The target was a STAS domain-containing protein from Streptomyces.

Target sequence: MTTSTSPGQQLPLAISADDERVIVTFHGVLYSSMALALEEQLQDPRLSGSREWLFDMGAVERIDLVCAYALLRVAGAAAAPSVRVTHANRRVERTLHHAGLHAVATFDA

Starting minibinder sequence: PSKEKIEEYKRLKKKLKKLLKKYGKEDRKGMKNYYKNASREQRAEILEKFSEIFSTKDKINDLEVDFEEEQ

In silico complex, binder last:
């Protein structure tokens, strides 16, 4: 898997896009220290140019609450994209729900 | 669930209550502004100011998942 990165920081995610949607595939652990950089990396024009976003959490062990807030902020700021979260484990799903991501995203298995 | 995990859970819940009591209603609203209109500088300040609240909530969530998995 190839990670899409900003200079000076590497985050555990990769962005891929086709004509219909963008897929952001996360992996490992999303630590609180990554939150601001995560928001910045998700400014990628592939996301803003798409109305359908998929956050694939299948390889994510854990996400800190602050990173979940970062995802909520990114997903809530975009002009009405269809946001889906897929394959989140129970720990990840609880944190995403606590942050309120379910208000802007549909959660799939 | 183990007695040790149950006692740690109780300790963390008490800690969270004490941490939240330290901040008034307006400060807690400020914490929620992270995901709304806060500038990058404001977000960094929120992350620093409320870091112990966030980490305590993360630890509580981990234990709650552990309790569910042990059933």
């Amino acid at each position: 898997m190839t990670t899409s990165t900003s200079p000076g920081q590497q985050l555990p995610l990769a962005i891929s896009a086709d004509d219909e949607r963008v897929i952001v595939t996360f992996h490992g652990v999303l630590y609180s220290s990554m939150a601001l950089a995560l928001e910045e990396q998700l400014q990628d024009p592939r996301l803003s140019g798409s109305r359908e976003w998929l956050f694939d959490m299948g390889a994510v062990e854990r996400i800190d609450l602050v990173c979940a807030y970062a995802l909520l902020r990114v997903a809530g700021a975009a002009a009405a994209p269809s946001v889906r979260v897929t394959h989140a484990n129970r720990r990840v799903e609880r944190t995403l729900h606590h942050a309120g991501l379910h208000a802007v995203a549909t959660f799939d298995a | 669930p183990s007695k040790e995990k149950i006692e740690e859970y109780k300790r963390l819940k008490k800690k969270l209550k004490k941490l939240l009591k330290k901040y008034g209603k307006e400060d807690r609203k400020g914490m929620k502004n992270y995901y709304k209109n806060a500038s990058r500088e404001q977000r960094a300040e929120i992350l620093e100011k409320f870091s112990e609240i966030f980490s305590t909530k993360d630890k509580i969530n981990d234990l709650e998942v552990d309790f569910e998995e042990e059933q």

Nothing was measured experimentally; all structures and binding effects were computational predictions.

## Mutant 1

Y35I/D58N/V65E was predicted to be very harmful. In the binder's first helix, Tyr35 had rested against target Leu72 and Arg73, whereas isoleucine reached only Leu72. In its second helix, Asn58 kept the aspartate's contacts, and Glu65 added salt bridges to target Arg90 and Arg94. These mostly favorable contacts did not explain so large a setback.

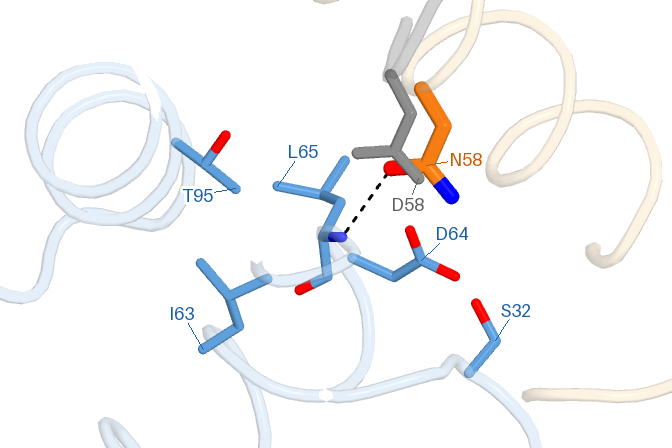
D58N is shown near target Asp64 and Leu65, with the old side chain gray, the new one orange and target residues blue. Each close-up shows one of several predicted models, with close polar atoms joined by dashes; a bond that most other predictions lack is treated as absent in the text.

## Mutant 2

D58I/N61D/E64Q was also predicted to do great harm, and the mutant could not be placed reliably on the target. In the parent sequence, Asp58 had hydrogen-bonded to the backbone of target Leu65, Asn61 had done so to target Arg94 and Thr95, and Glu64 had paired with that arginine. Isoleucine's side chain cannot form hydrogen bonds and glutamine has no charge, so several anchors may have failed together.

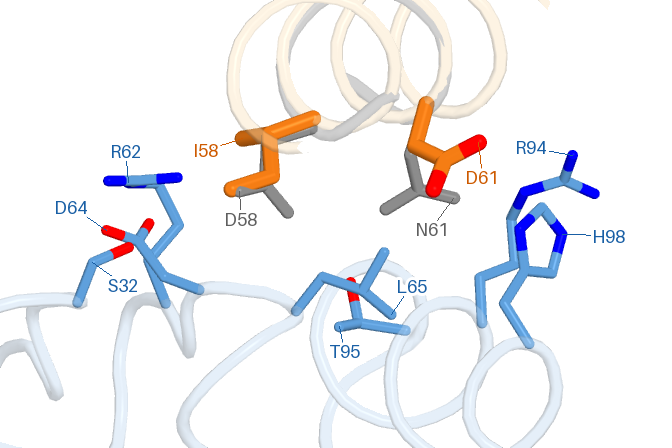
D58I/N61D is overlaid on the parent's pose, near target Leu65, Arg94 and Thr95.

## Mutant 3

The prediction for R43K/K57L/E64Y, all in the second helix, was harmful. Binder Lys43 lost the arginine's salt bridge to target Glu39, and binder Tyr64 touched target Arg94 without balancing its charge. Losing two charge pairs probably outweighed the new contact between binder Leu57 and target His98.

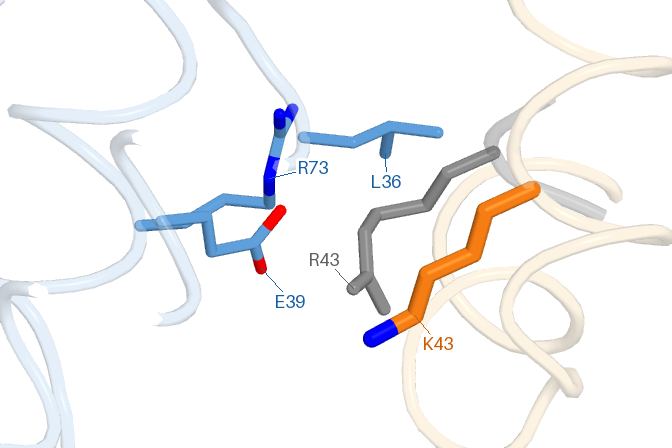
R43K appears beside target Leu36, Glu39 and Arg73.

## Mutant 4

K36L/A38V/R43D was predicted to be severely harmful. Binder position 36 had little contact to lose, but the loop's backbone hydrogen bond to target Arg73 vanished with Val38. Binder Asp43 paired with that arginine while facing the like charge of target Glu39, and binder Arg40 lost its salt bridge to target Glu40. Reversing a charge between opposite neighbors may have traded one repulsion for another.

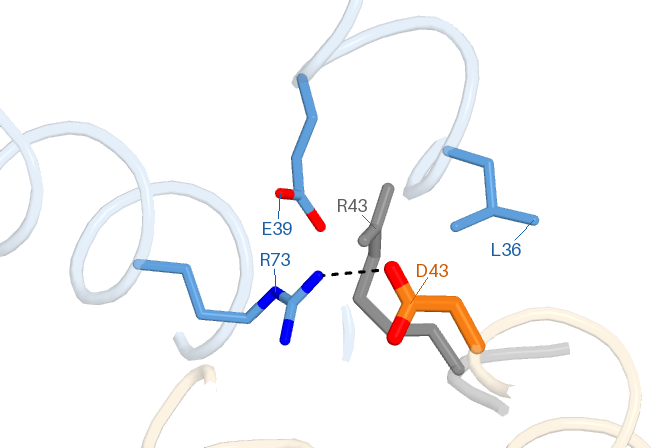
R43D is shown with target Leu36, Glu39 and Arg73.

## Mutant 5

Y35L/E48S/F54L was predicted to be helpful and became the parent sequence. Binder Leu35 kept the tyrosine's contacts with target Leu72 and Arg73, while binder Leu54 added target Leu65 to the phenylalanine's partners, Val66 and Tyr69. Position 48 made no lasting contact before or after. The first helix also gained contacts with target Tyr69 and Arg73. Smaller hydrophobic side chains may have let both helices settle better, though no mutation was tested alone.

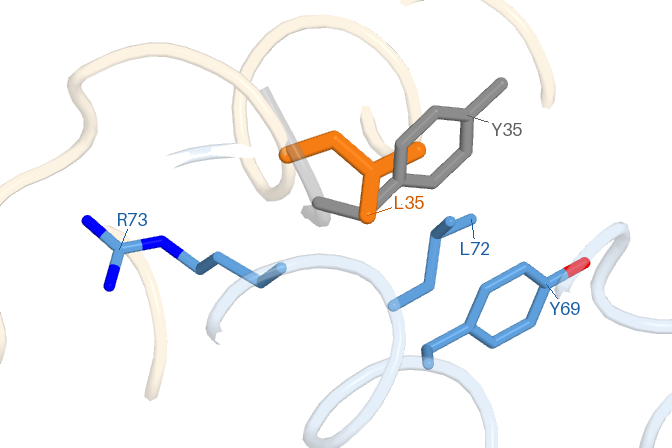
Y35L is drawn against target Tyr69, Leu72 and Arg73.

## Mutant 6

For L35N/K57R/E64D, the predicted harm was large. Binder Asn35 left target Leu72 and only grazed Arg73, binder Arg57 lost the lysine's contact with target Leu65, and binder Asp64 no longer paired with target Arg94. Asparagine was probably too polar for its patch, and aspartate too short for its partner.

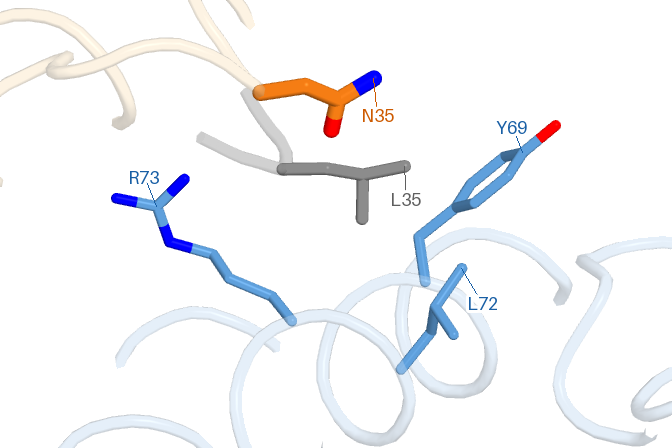
L35N appears with target Tyr69, Leu72 and Arg73.

## Mutant 7

K36R/L47I/D58E was computed to be very harmful, despite its conservative chemistry. Binder Ile47 still touched target Leu36 and Val66, Glu58 retained the aspartate's contacts, and Arg36 gained a backbone hydrogen bond with target Arg73. The losses lay elsewhere: binder Leu54 left target Tyr69, and binder Asp62 lost a backbone hydrogen bond with target Arg91. Small changes in shape may have shifted the second helix.

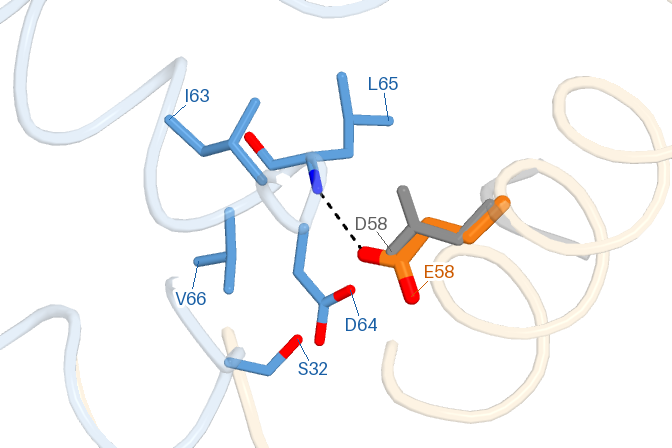
D58E is shown near target Asp64, Leu65 and Val66.

## Mutant 8

Y34N/V65W/E68D was predicted to be strongly harmful, leaving no trustworthy model of the complex. Binder Tyr34 had hydrogen-bonded to target Glu39 while lying against target Tyr69 and Arg73, a span asparagine was unlikely to cover. At the far end, tryptophan may have crowded target Arg91, and the shorter Asp68 may have missed the glutamate's partners, target Arg90 and Arg94.

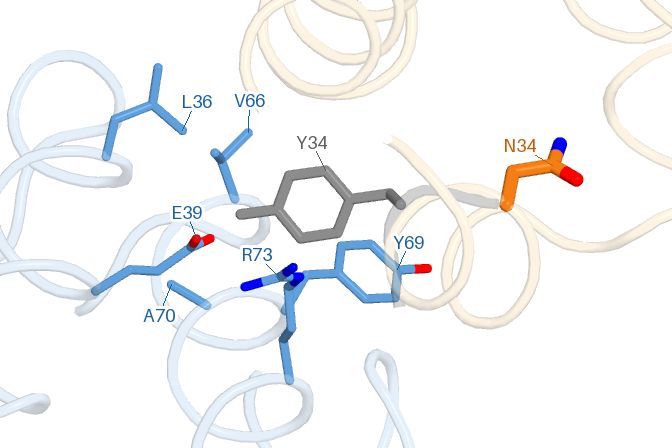
Y34N is superimposed on the parent's pose, beside target Glu39, Tyr69 and Arg73.

## Mutant 9

R40K/R43K/V65A came out as very harmful in the prediction. Binder Lys40 lost the arginine's packing against target Leu36 and its salt bridge to target Glu40. This time Lys43 kept the bridge to target Glu39, and Ala65 still touched target Arg91, but binder Asn61 lost both hydrogen bonds. Positive charge alone seemed insufficient to replace arginine's reach and broad tip.

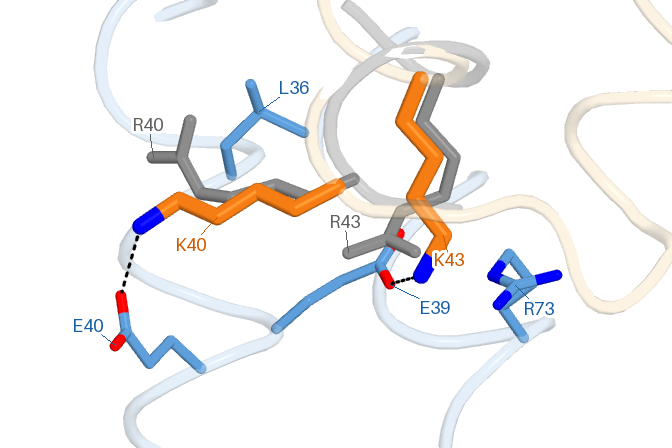
R40K/R43K is drawn with target Leu36, Glu39, Glu40 and Arg73.

## Mutant 10

Y34A/R43K/E64K was predicted to be highly harmful, and its placement on the target was uncertain. Alanine removed the ring and hydroxyl of binder Tyr34, and lysine again replaced Arg43. Binder Lys64 put a positive charge where glutamate had paired with target Arg94, plausibly turning attraction into repulsion.

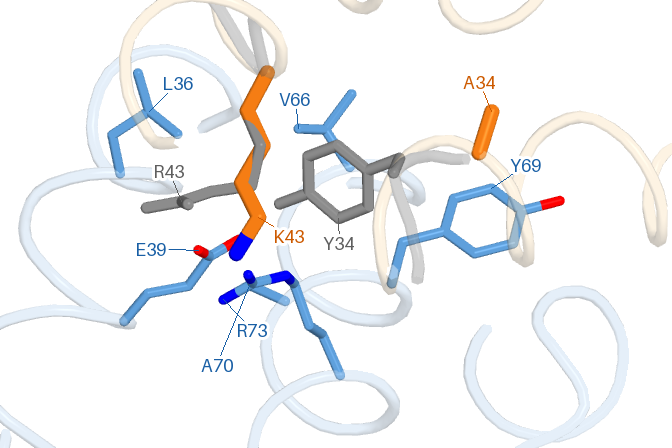
Y34A/R43K is laid onto the parent's pose, near target Glu39, Tyr69 and Arg73.

## Mutant 11

With L35E/R40N/D62R, the predicted effect was again very harmful. Binder Glu35 exchanged leucine's packing for a backbone hydrogen bond with target Arg73, and Asn40 reduced the salt bridge with target Glu40 to a hydrogen bond. Binder Arg62 abandoned target Arg91 for target Asp64, which brought it near the target's own Arg62. Binder Leu54 also lost two partners, so the new polar contacts apparently could not repay the lost packing.

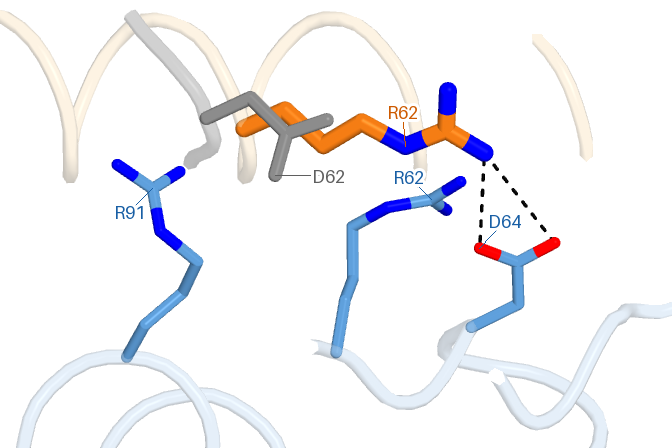
D62R is shown among target Arg62, Asp64 and Arg91.

## Mutant 12

Q42E/E45Q/N61F was predicted to help and was carried forward as the parent sequence. Binder positions 42 and 45 had no persistent target contact in either form. Phe61 gave up the asparagine's hydrogen bonds and instead lay against target Leu65, Arg94 and His98. Covering this partly hydrophobic surface was the likeliest source of the gain, although the other two mutations could have contributed.

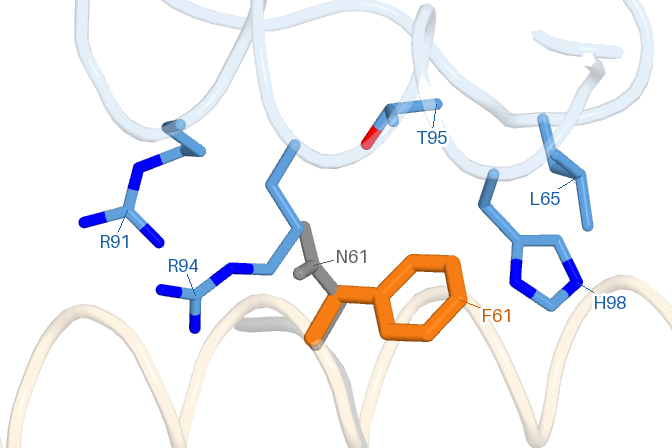
N61F appears beside target Leu65, Arg94, Thr95 and His98.

## Mutant 13

R28A/F61S/D66E was predicted to be harmful. Binder position 28 lay outside the interface, but Ser61 lost the ring's packing and merely brushed target Arg94, Thr95 and His98. Binder Glu66 also lost the aspartate's salt bridge to target Arg91, suggesting that a longer acid need not reach its partner better.

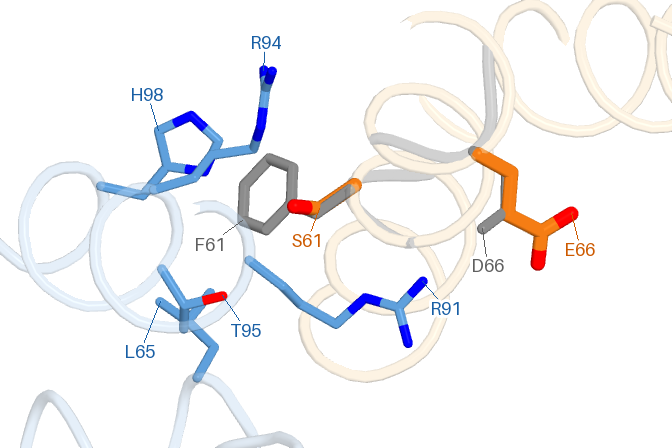
F61S/D66E is shown near target Leu65, Arg91, Arg94 and His98.

## Mutant 14

R43P/L47F/E64L was expected to be severely harmful, with no dependable bound arrangement. Proline removed the salt bridge to target Glu39 and may have distorted the binder's second helix. Phe47 was possibly too bulky for leucine's place against target Leu36 and Val66, and Leu64 had no charge to offer target Arg94.

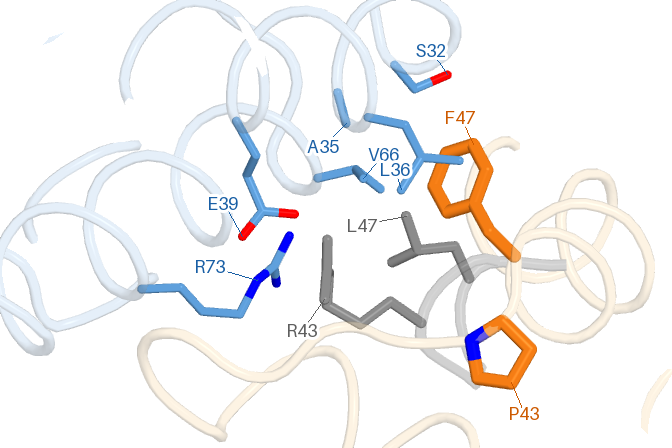
R43P/L47F is overlaid on the parent's pose, by target Leu36, Glu39 and Val66.

## Mutant 15

E7K/D27F/N37G had a helpful predicted effect and became the parent sequence. None of the replaced residues had held a steady target contact. Binder Lys7 still made none, Phe27 grazed target Tyr69, and Gly37 grazed target Arg73. Elsewhere, binder Tyr34 gained packing against target Glu39, and binder Glu69 paired with target Arg91. Glycine may have eased the loop between the helices, but the direct contacts explained little.

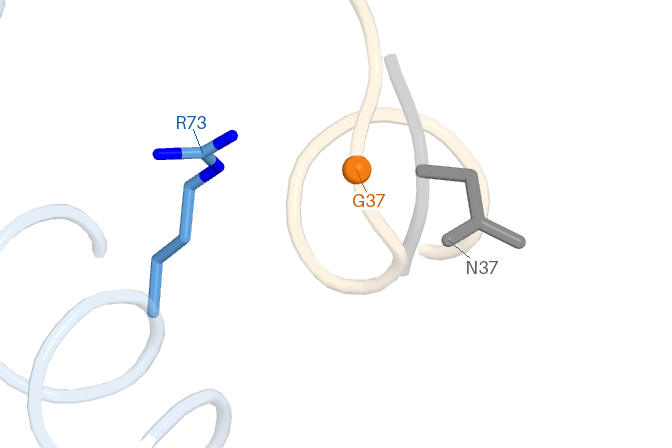
N37G is drawn next to target Arg73.

## Mutant 16

A44N/D58Y/D62W was predicted to be very harmful, even though it added contacts. Binder Asn44 reached target Leu36, and both new aromatic rings touched target Arg62. However, Tyr58 hydrogen-bonded to the target backbone at Ile63 instead of Leu65, and Trp62 lost the salt bridge and backbone hydrogen bond with target Arg91. Extra bulk seemed a poor substitute for well-placed polar bonds.

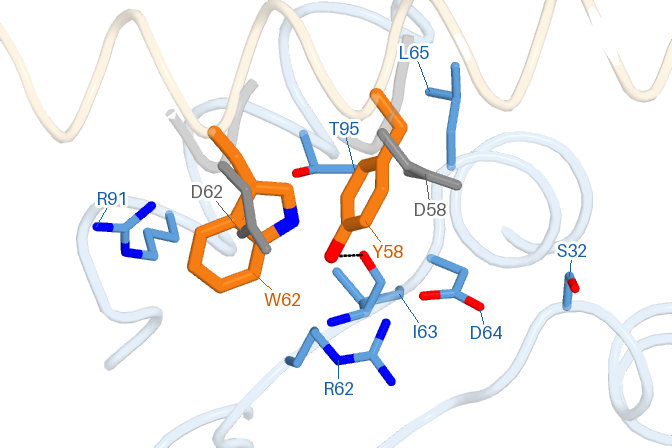
D58Y/D62W appears with target Arg62, Ile63, Leu65 and Arg91.

## Mutant 17

R11K/Y23E/F61T was predicted to be harmless, with little change either way, and the parent sequence was retained. Binder positions 11 and 23 stayed outside the interface. Thr61 lost the ring's contact with target Leu65 but sat against target Arg94 and His98, hydrogen-bonding to the histidine. That bond may have compensated for the missing ring.

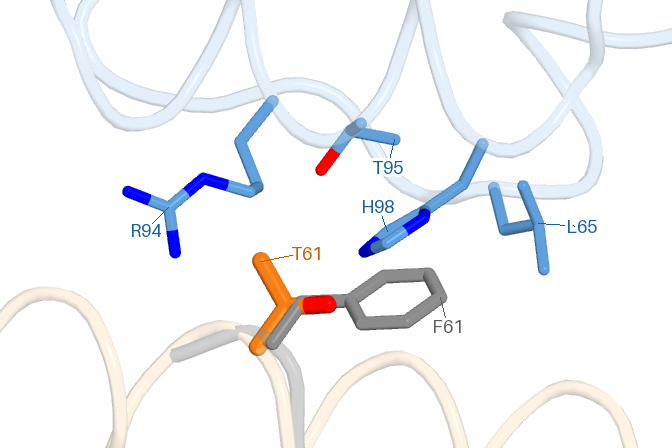
F61T is shown near target Leu65, Arg94 and His98.

## The resulting design

The best design was mutant 15, which combined Y35L/E48S/F54L, Q42E/E45Q/N61F and E7K/D27F/N37G. It was predicted to be far better than the start, with a confidently modelled interface.

Final sequence: PSKEKIKEYKRLKKKLKKLLKKYGKEFRKGMKNYLKGASREERAQILSKFSEILSTKDKIFDLEVDFEEEQ

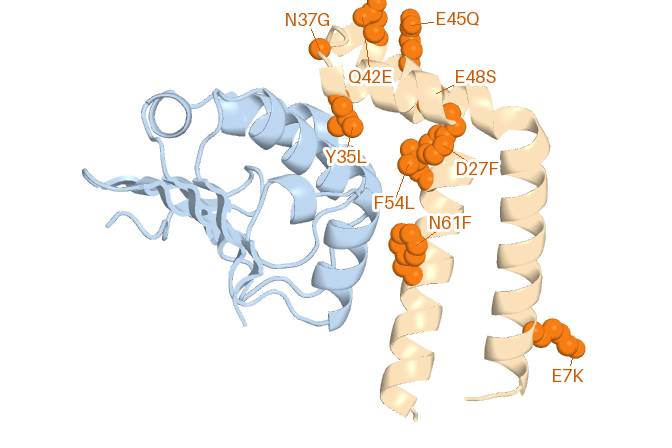
The whole final complex is shown with the target pale blue, the binder pale orange and side chains that differ from the start as orange spheres.

The predictions favored a hydrophobic center of moderately sized side chains: binder Leu35 against target Leu72 and Arg73, Leu47 against target Leu36 and Val66, and Leu54 against target Leu65, Val66 and Tyr69. Binder Tyr34 supplied both a ring for packing and a hydrogen bond to target Glu39. Position 61 did well with a side chain that engaged target His98, whether phenylalanine or threonine.

Around this center, the predictions favored complementary charges of suitable length. Binder Arg40 and Arg43 met target Glu40 and Glu39, while binder Asp62, Glu64, Asp66, Glu68 and Glu69 faced target Arg90, Arg91 and Arg94. Binder Asp58 held the backbone of target Leu65.

Changes to avoid included polar residues at binder position 35, small ones at 34, replacements for either arginine, bulky ones at 58 or 62, and shortening, neutralizing or reversing Glu64. Because mutations always came in threes, each of these preferences remained an inference.